# Mutating a nanobody against SinR

The target is SinR, a bacterial helix-turn-helix transcriptional regulator, and the binder is a nanobody. Every structure and outcome here is a computed prediction, with no experimental measurement behind it.

Target sequence: MSNNFYTLLGKKIFCLRKSQKLSREKFAEIAGINDYYLGEIERGEKKASIDILLKISKTLNIKIHELLNLE

Starting nanobody: QVQLVESGGRLVQTGGSLRLSCAASGDVFSIFATGWFRQAPGKEREFVAAILRKFPLSYYADSVAGRFTISRDNAKNTVALQMNSLKPEDTAIYYCAALGANSGSMKYDYWGQGTQVTVSS

In silico complex, binder last:
């Protein structure tokens, strides 16, 4: 496993969003988060708070523990 | 580094089926996702399908959804693309590509040489 948790998490969020056919802008709108910040999260550049991760998991329609499982 | 080799491209009739295979070698555990892209003459390369190495997620371009299925065999380090109900517009060079796990880049960094698929009317 990569030793960069946020890099893998970001890639997983990106791939899950793409699987739902949502642009970053539309996903951010639905999730109630800043579009620019979502981009930083997907690239592994920001350590998203639990509140933000809960919004992302809700929009993805998966449980937060499923989102955070990077093994 | 990762090396990818596609196989299986050939001439098929409209309505036919074809299975492409992509074999990965080298640092295969650094692969986060494997994708298929295609490029028809005179057109830009376009995404076809992707599958994640460790998570049960695959997804498709709208133009192939319901007709193509991507699958993986991690024990053999291969990814396959089953293509059904083929149309002339599916004619293209098909490339296997890998998205690395170890950087923040969302760019597919590793590419195969391509395999030609031709669908005759």

Residues are numbered sequentially along each chain, without an antibody numbering scheme.

The nanobody sits mainly along a target helix. F32, in its CDR1 loop, rests on target L8, K11, K12 and C15. In CDR2, binder L52, F55, L57 and Y59 cover target K12, C15, L16, K18, S19 and L70. From the framework, the Y60 backbone hydrogen-bonds to target K21, and D62 forms a salt bridge with the same lysine. In CDR3, the backbones of G100, S103 and S105 hydrogen-bond to target K11, while M106 lies against target K11 and F14.

Each round mutates the running best, beginning with this design.

## Round 1: Y59→F

Binder Y59 lies against target K18 and S19, and phenylalanine keeps its ring while dropping the hydroxyl. This variant's predicted binding is far weaker than that of the running best, so it is discarded.

No reliable pose emerges. The hydroxyl seems to matter, although the starting contacts show no hydrogen bond that would explain why.

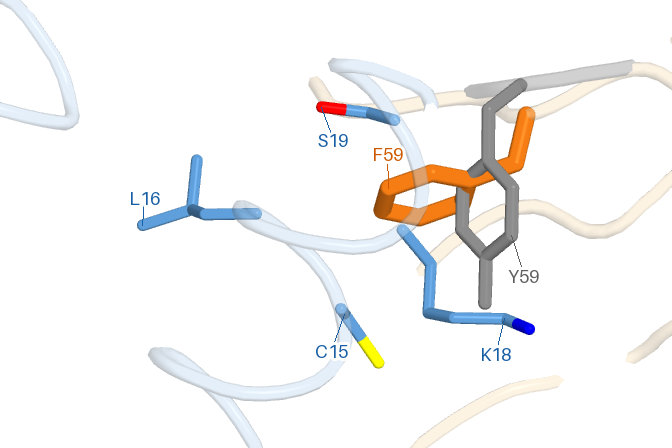
Y59→F overlaid on the earlier pose, with the old side chain gray, the new one orange, and target C15, L16, K18 and S19 blue. Only one of the repeated predictions is pictured each time, with dashes for its possible hydrogen bonds; the text goes by what most predictions agree on, which may be fewer bonds.

## Round 2: Y59→D

The same tyrosine becomes aspartate, offering a negative charge near target K18. The call for Y59→D is that predicted binding is sharply down, and tyrosine stays.

The binder's placement becomes uncertain. A short acid probably cannot replace the broad surface that tyrosine lays against the helix.

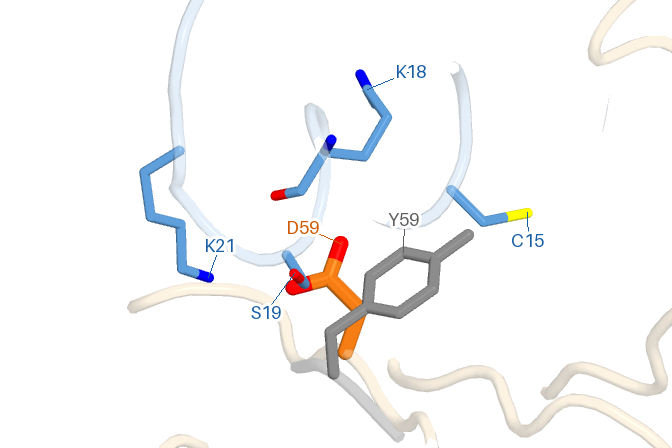
Y59→D overlaid on the earlier pose, near target C15, K18, S19 and K21.

## Round 3: G100→D

In CDR3, G100 hydrogen-bonds to target K11 through its backbone. If G100→D is applied, binding is expected to go down, so glycine is retained.

The backbone bond survives, but no salt bridge to the lysine appears. The contacts do not explain the decline.

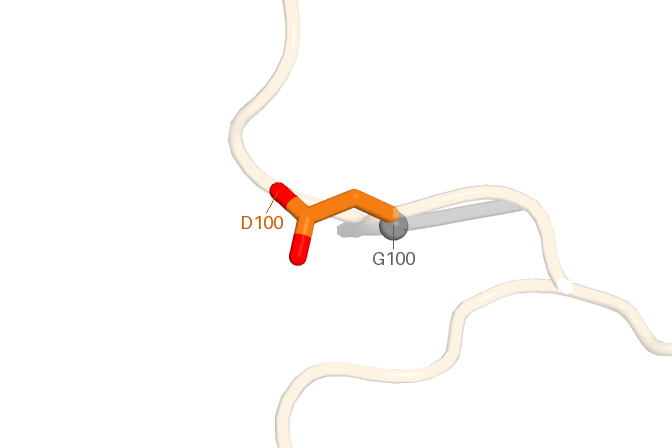
G100→D, with no target residue near enough to be drawn.

## Round 4: G100→V, A101→Y, G104→Q, M106→T

These mutations all fall in CDR3. Binder G100 bonds to target K11, A101 grazes target S2, T7, L8 and K11, G104 grazes target T7, K11 and R43, and M106 rests on target K11 and F14. Against the running best, the set is predicted to make a much poorer binder and is dropped.

There is no dependable pose to inspect. Added bulk may crowd the loop, but no single mutation can be blamed.

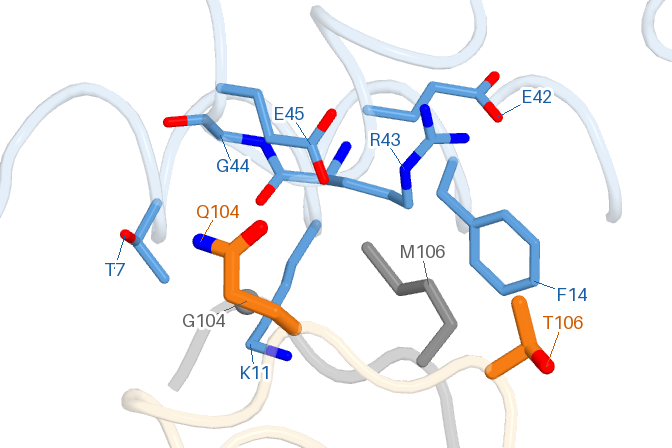
M106→T and G104→Q overlaid on the earlier pose, near target T7, K11, F14, E42 and R43.

## Round 5: F32→V, G100→P, S103→Q, S105→G

Binder F32 covers target L8, K11, K12 and C15, while the mutated CDR3 residues hold target K11 through their backbones. Versus the running best, this variant is modelled to bind far worse and is set aside.

Its position on the target is unresolved. Valine offers less surface than phenylalanine, and proline restricts the backbone, so either could contribute.

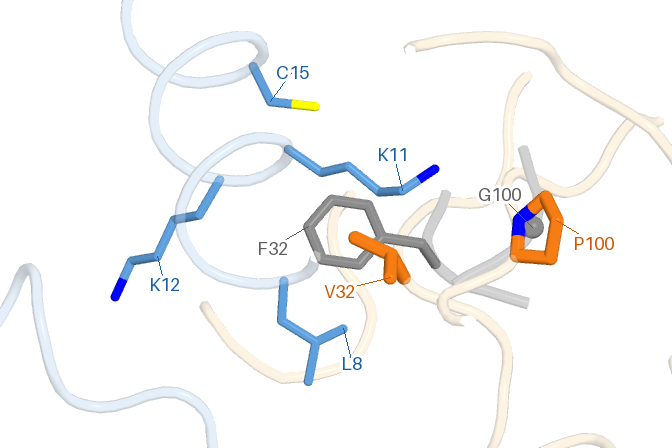
F32→V and G100→P, with target L8, K11, K12 and C15.

## Round 6: F55→S

In CDR2, F55 leans on target K12 and L70. The serine variant's computed binding is much weaker than that of the running best, so F55 remains.

No trustworthy pose results. A small polar group is probably a poor partner for leucine and the hydrocarbon stem of lysine.

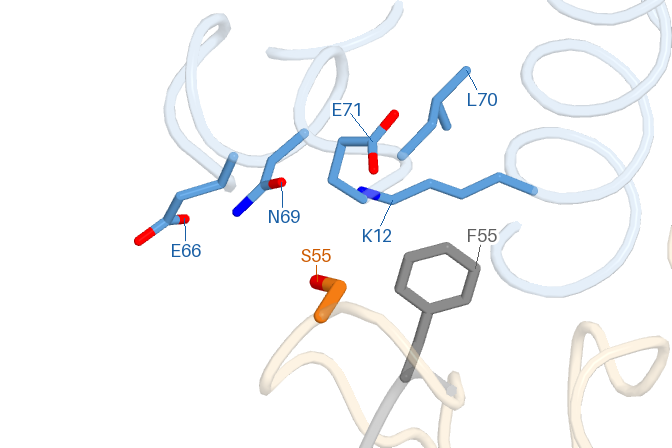
F55→S, with target K12, E66, N69, L70 and E71.

## Round 7: L52→F, Y59→L, S103→T, M106→H

In CDR2, L52 touches target C15 and Y59 meets target K18 and S19. In CDR3, S103 bonds to target K11 and M106 contacts target K11 and F14. The prediction for this set is that binding falls steeply, and it is not kept.

The complex is too uncertain to read contacts from, and the individual effects cannot be separated here.

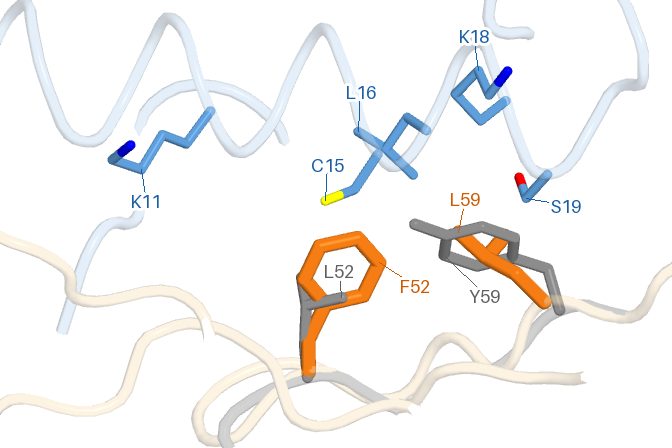
Y59→L and L52→F overlaid on the earlier pose, near target K11, C15, L16, K18 and S19.

## Round 8: Y59→Q

Glutamine puts a neutral, polar side chain where binder Y59 meets target K18 and S19. With this mutation, binding is expected to drop a long way, so the running best stands.

The variant has no convincing placement. Since neither a plain ring nor a polar group substitutes, the site seems to favor tyrosine's combination of the two.

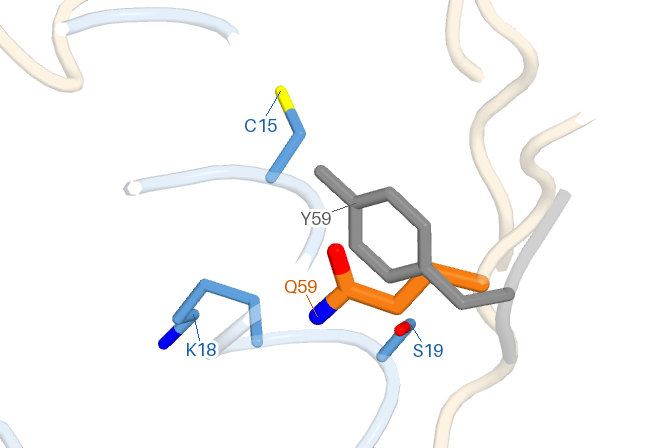
Y59→Q overlaid on the earlier pose, near target C15, K18 and S19.

## Round 9: F32→T

Threonine replaces the CDR1 ring that spans target L8, K11, K12 and C15. Against the running best, F32→T is predicted to leave a far poorer binder and is rejected.

New contacts cannot be assigned reliably. Threonine is probably too short and polar to cover this stretch of helix.

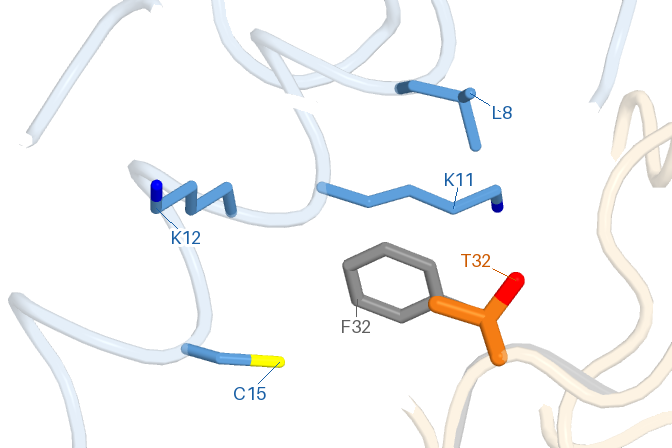
F32→T overlaid on the earlier pose, near target L8, K11, K12 and C15.

## Round 10: G100→L, A101→T, S105→G, M106→F

Binder G100 and S105 bond to target K11, A101 skims the area around target L8, and M106 rests on target K11 and F14. Versus the running best, this combination is predicted to bind worse and is not carried forward.

Binder F106 keeps those contacts and adds target E42 and R43, T101 settles on target L8, and L99 closes on target K11. However, L100 and G105 lack the backbone bonds to that lysine, and binder F32 loses target C15. The extra packing apparently fails to repay these losses.

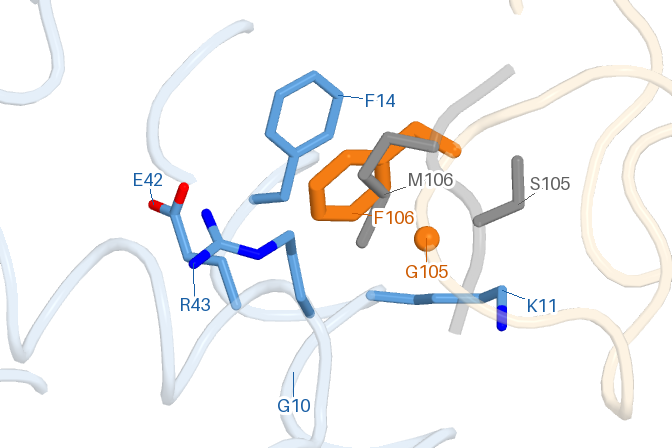
M106→F and S105→G, with target G10, K11, F14, E42 and R43.

## Round 11: G104→D

Binder G104 only brushes target T7, K11 and R43, and aspartate brings an acid toward those positive side chains. The variant's modelled binding is far weaker than that of the running best, so it is dropped.

No clear pose is found. The carboxylate may fit poorly in this part of the loop, whatever charges lie nearby.

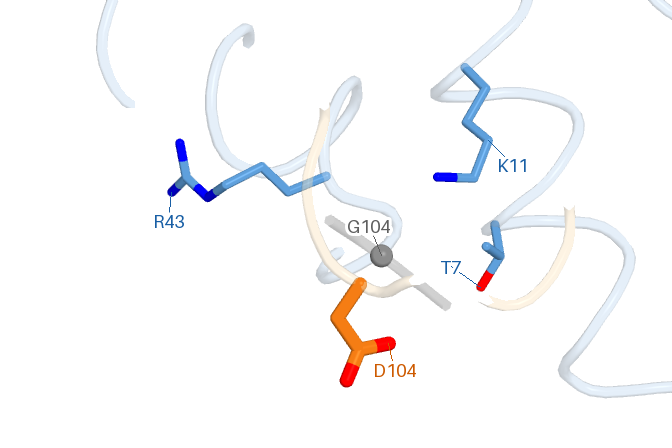
G104→D, with target T7, K11 and R43.

## Round 12: F32→W, L57→F, L99→F, A101→V

Each mutation enlarges a hydrophobic side chain. Binder F32 spans the helix from target L8 to C15, L57 contacts target C15 and L16, and L99 and A101 both graze target K11. The call here is that predicted binding is heavily down, and nothing is kept.

The binding arrangement is uncertain. Overcrowding is plausible, but its source cannot be isolated.

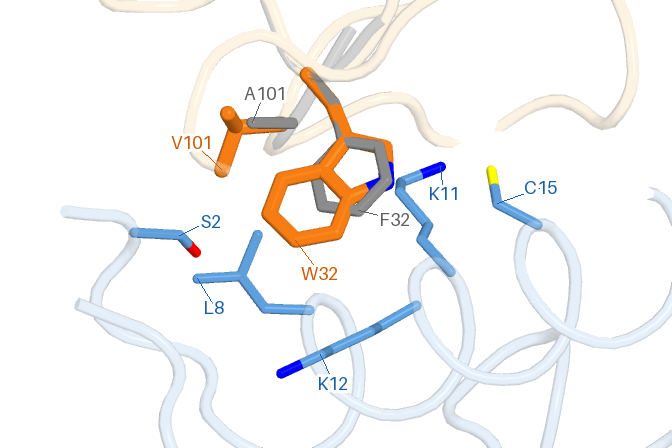
F32→W and A101→V overlaid on the earlier pose, near target S2, L8, K11, K12 and C15.

## Round 13: M106→H

Binder M106, against target K11 and F14, now changes alone. If M106→H is applied, binding is predicted to rise greatly, and this becomes the running best.

H106 lies against target F14, E42 and R43 and hydrogen-bonds to the E42 backbone. Histidine probably suits the site because it pairs a flat packing surface with ring nitrogens that can hydrogen-bond. Its companions in round 7 apparently masked the benefit.

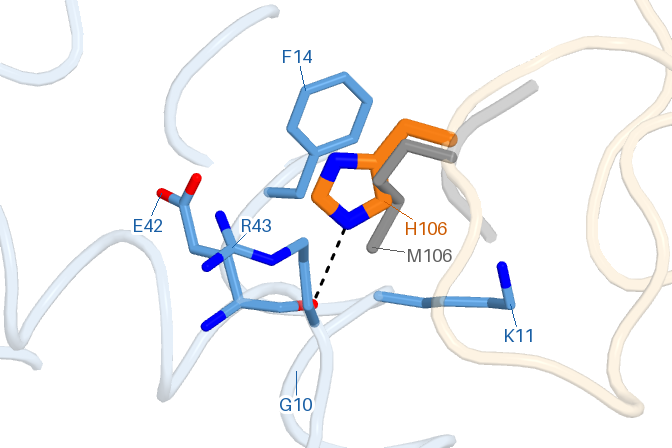
M106→H, with target G10, K11, F14, E42 and R43.

## Round 14: L99→M

In the design carrying H106, CDR3 residue L99 makes only glancing contact with target K11 and C15. Against the running best, L99→M is predicted to give a better binder, and it is adopted.

M99 lightly touches target K11 and F14. An unbranched, flexible chain may fit more easily, but such faint contacts do not really explain the gain.

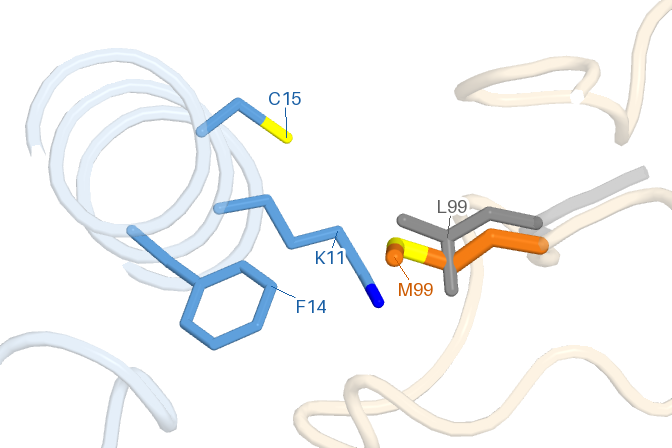
L99→M, with target K11, F14 and C15.

## Round 15: F32→L

Leucine keeps binder position 32 hydrophobic but removes the ring lying on target L8, K11, K12 and C15. Versus the running best, F32→L is computed to bind far worse, so phenylalanine stays.

L32 holds close contact only with target K11. Together with the threonine result, this suggests that the ring's breadth matters beyond simple hydrophobicity.

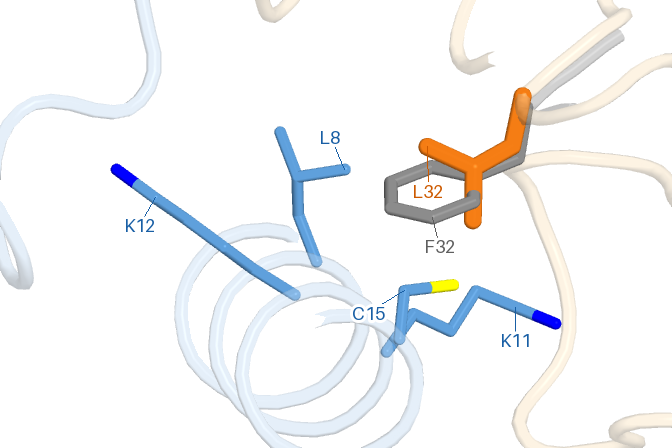
F32→L, with target L8, K11, K12 and C15.

## Round 16: K54→R, A101→I, G104→S, H106→F

In CDR2, K54 brushes target L70 and E71. Binder A101 and G104 skim the surface around target T7 and K11, while H106 contacts target F14, E42 and R43. This variant's predicted binding is much weaker than that of the running best, and it is discarded.

Binder R54 and S104 make only light contact, and I101 rests on target L8. F106 covers histidine's site plus target K11, but its ring cannot hydrogen-bond to the target E42 backbone. Binder G100 also loses its bond to target K11, and Y59 loses a contact it had acquired with target C15. The missing hydrogen bonds may contribute, though no mutation is isolated.

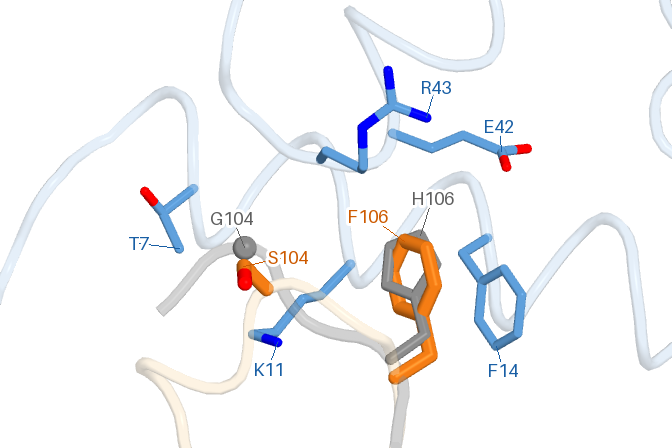
H106→F and G104→S, with target T7, K11, F14, E42 and R43.

## Round 17: F29→S, F55→I, G104→P, S105→G

In CDR1, F29 has no consistent target contact. Binder F55 now rests on target L70, G104 grazes target T7, K11, E42 and R43, and S105 bonds to target K11. The call for this set is that predicted binding is up, and it becomes the running best.

Binder S29 still has no regular partner, I55 lies against target K12, and P104 brushes target K11 and R43. G105 keeps the lysine bond and adds a backbone-to-backbone hydrogen bond with target R43, while M99 sits more firmly on target K11. In exchange, binder F32 loses target C15 and H106 loses its bond to target E42. The proline-glycine pair may favor a useful turn, but the credit belongs to the whole set.

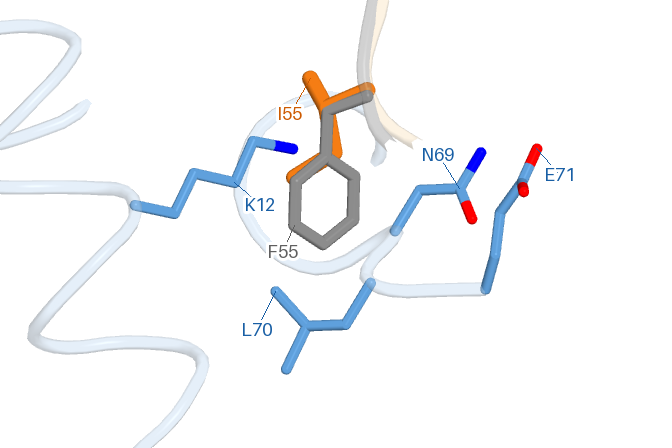
F55→I, with target K12, N69, L70 and E71.

## The resulting design

The overall best comes from round 17 and carries F29→S, F55→I, L99→M, G104→P, S105→G and M106→H. It is predicted to bind far better than the starting nanobody, and its interface is modelled with confidence.

Final nanobody: QVQLVESGGRLVQTGGSLRLSCAASGDVSSIFATGWFRQAPGKEREFVAAILRKIPLSYYADSVAGRFTISRDNAKNTVALQMNSLKPEDTAIYYCAAMGANSPGHKYDYWGQGTQVTVSS

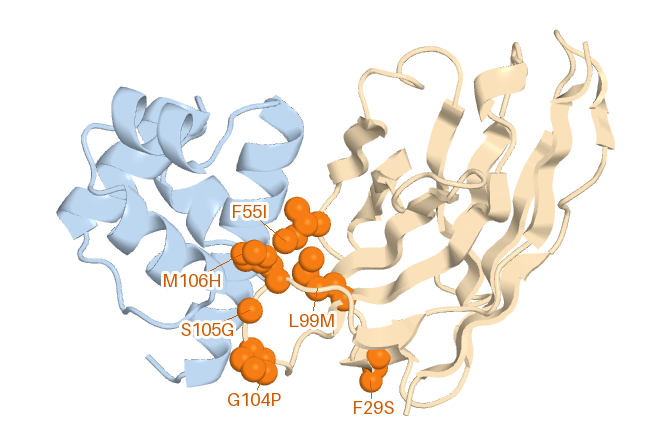
The whole final complex, with the target pale blue, the binder pale orange, and side chains that differ from the start as orange spheres.

## What SinR wants from a binder

The predictions favor a CDR3 whose backbone holds target K11 at binder positions 100, 103 and 105. Beside it, they favor flexible methionine at 99 and histidine at 106, whose polar ring fits against target F14, E42 and R43.

Along the helix, they favor phenylalanine at binder position 32 and tyrosine, hydroxyl included, at 59. Position 55 appears to need a sizeable hydrophobic side chain, with isoleucine accepted alongside other mutations. Binder L52 and L57 against target C15, and binder Y60 and D62 against target K21, remain in the final interface, although none was tested alone.

The predictions argue against shrinking binder F32, replacing Y59, or making position 55 small and polar. They also disfavor enlarging several interface side chains together, and placing aspartate at binder position 100 or 104 simply because a target lysine is nearby.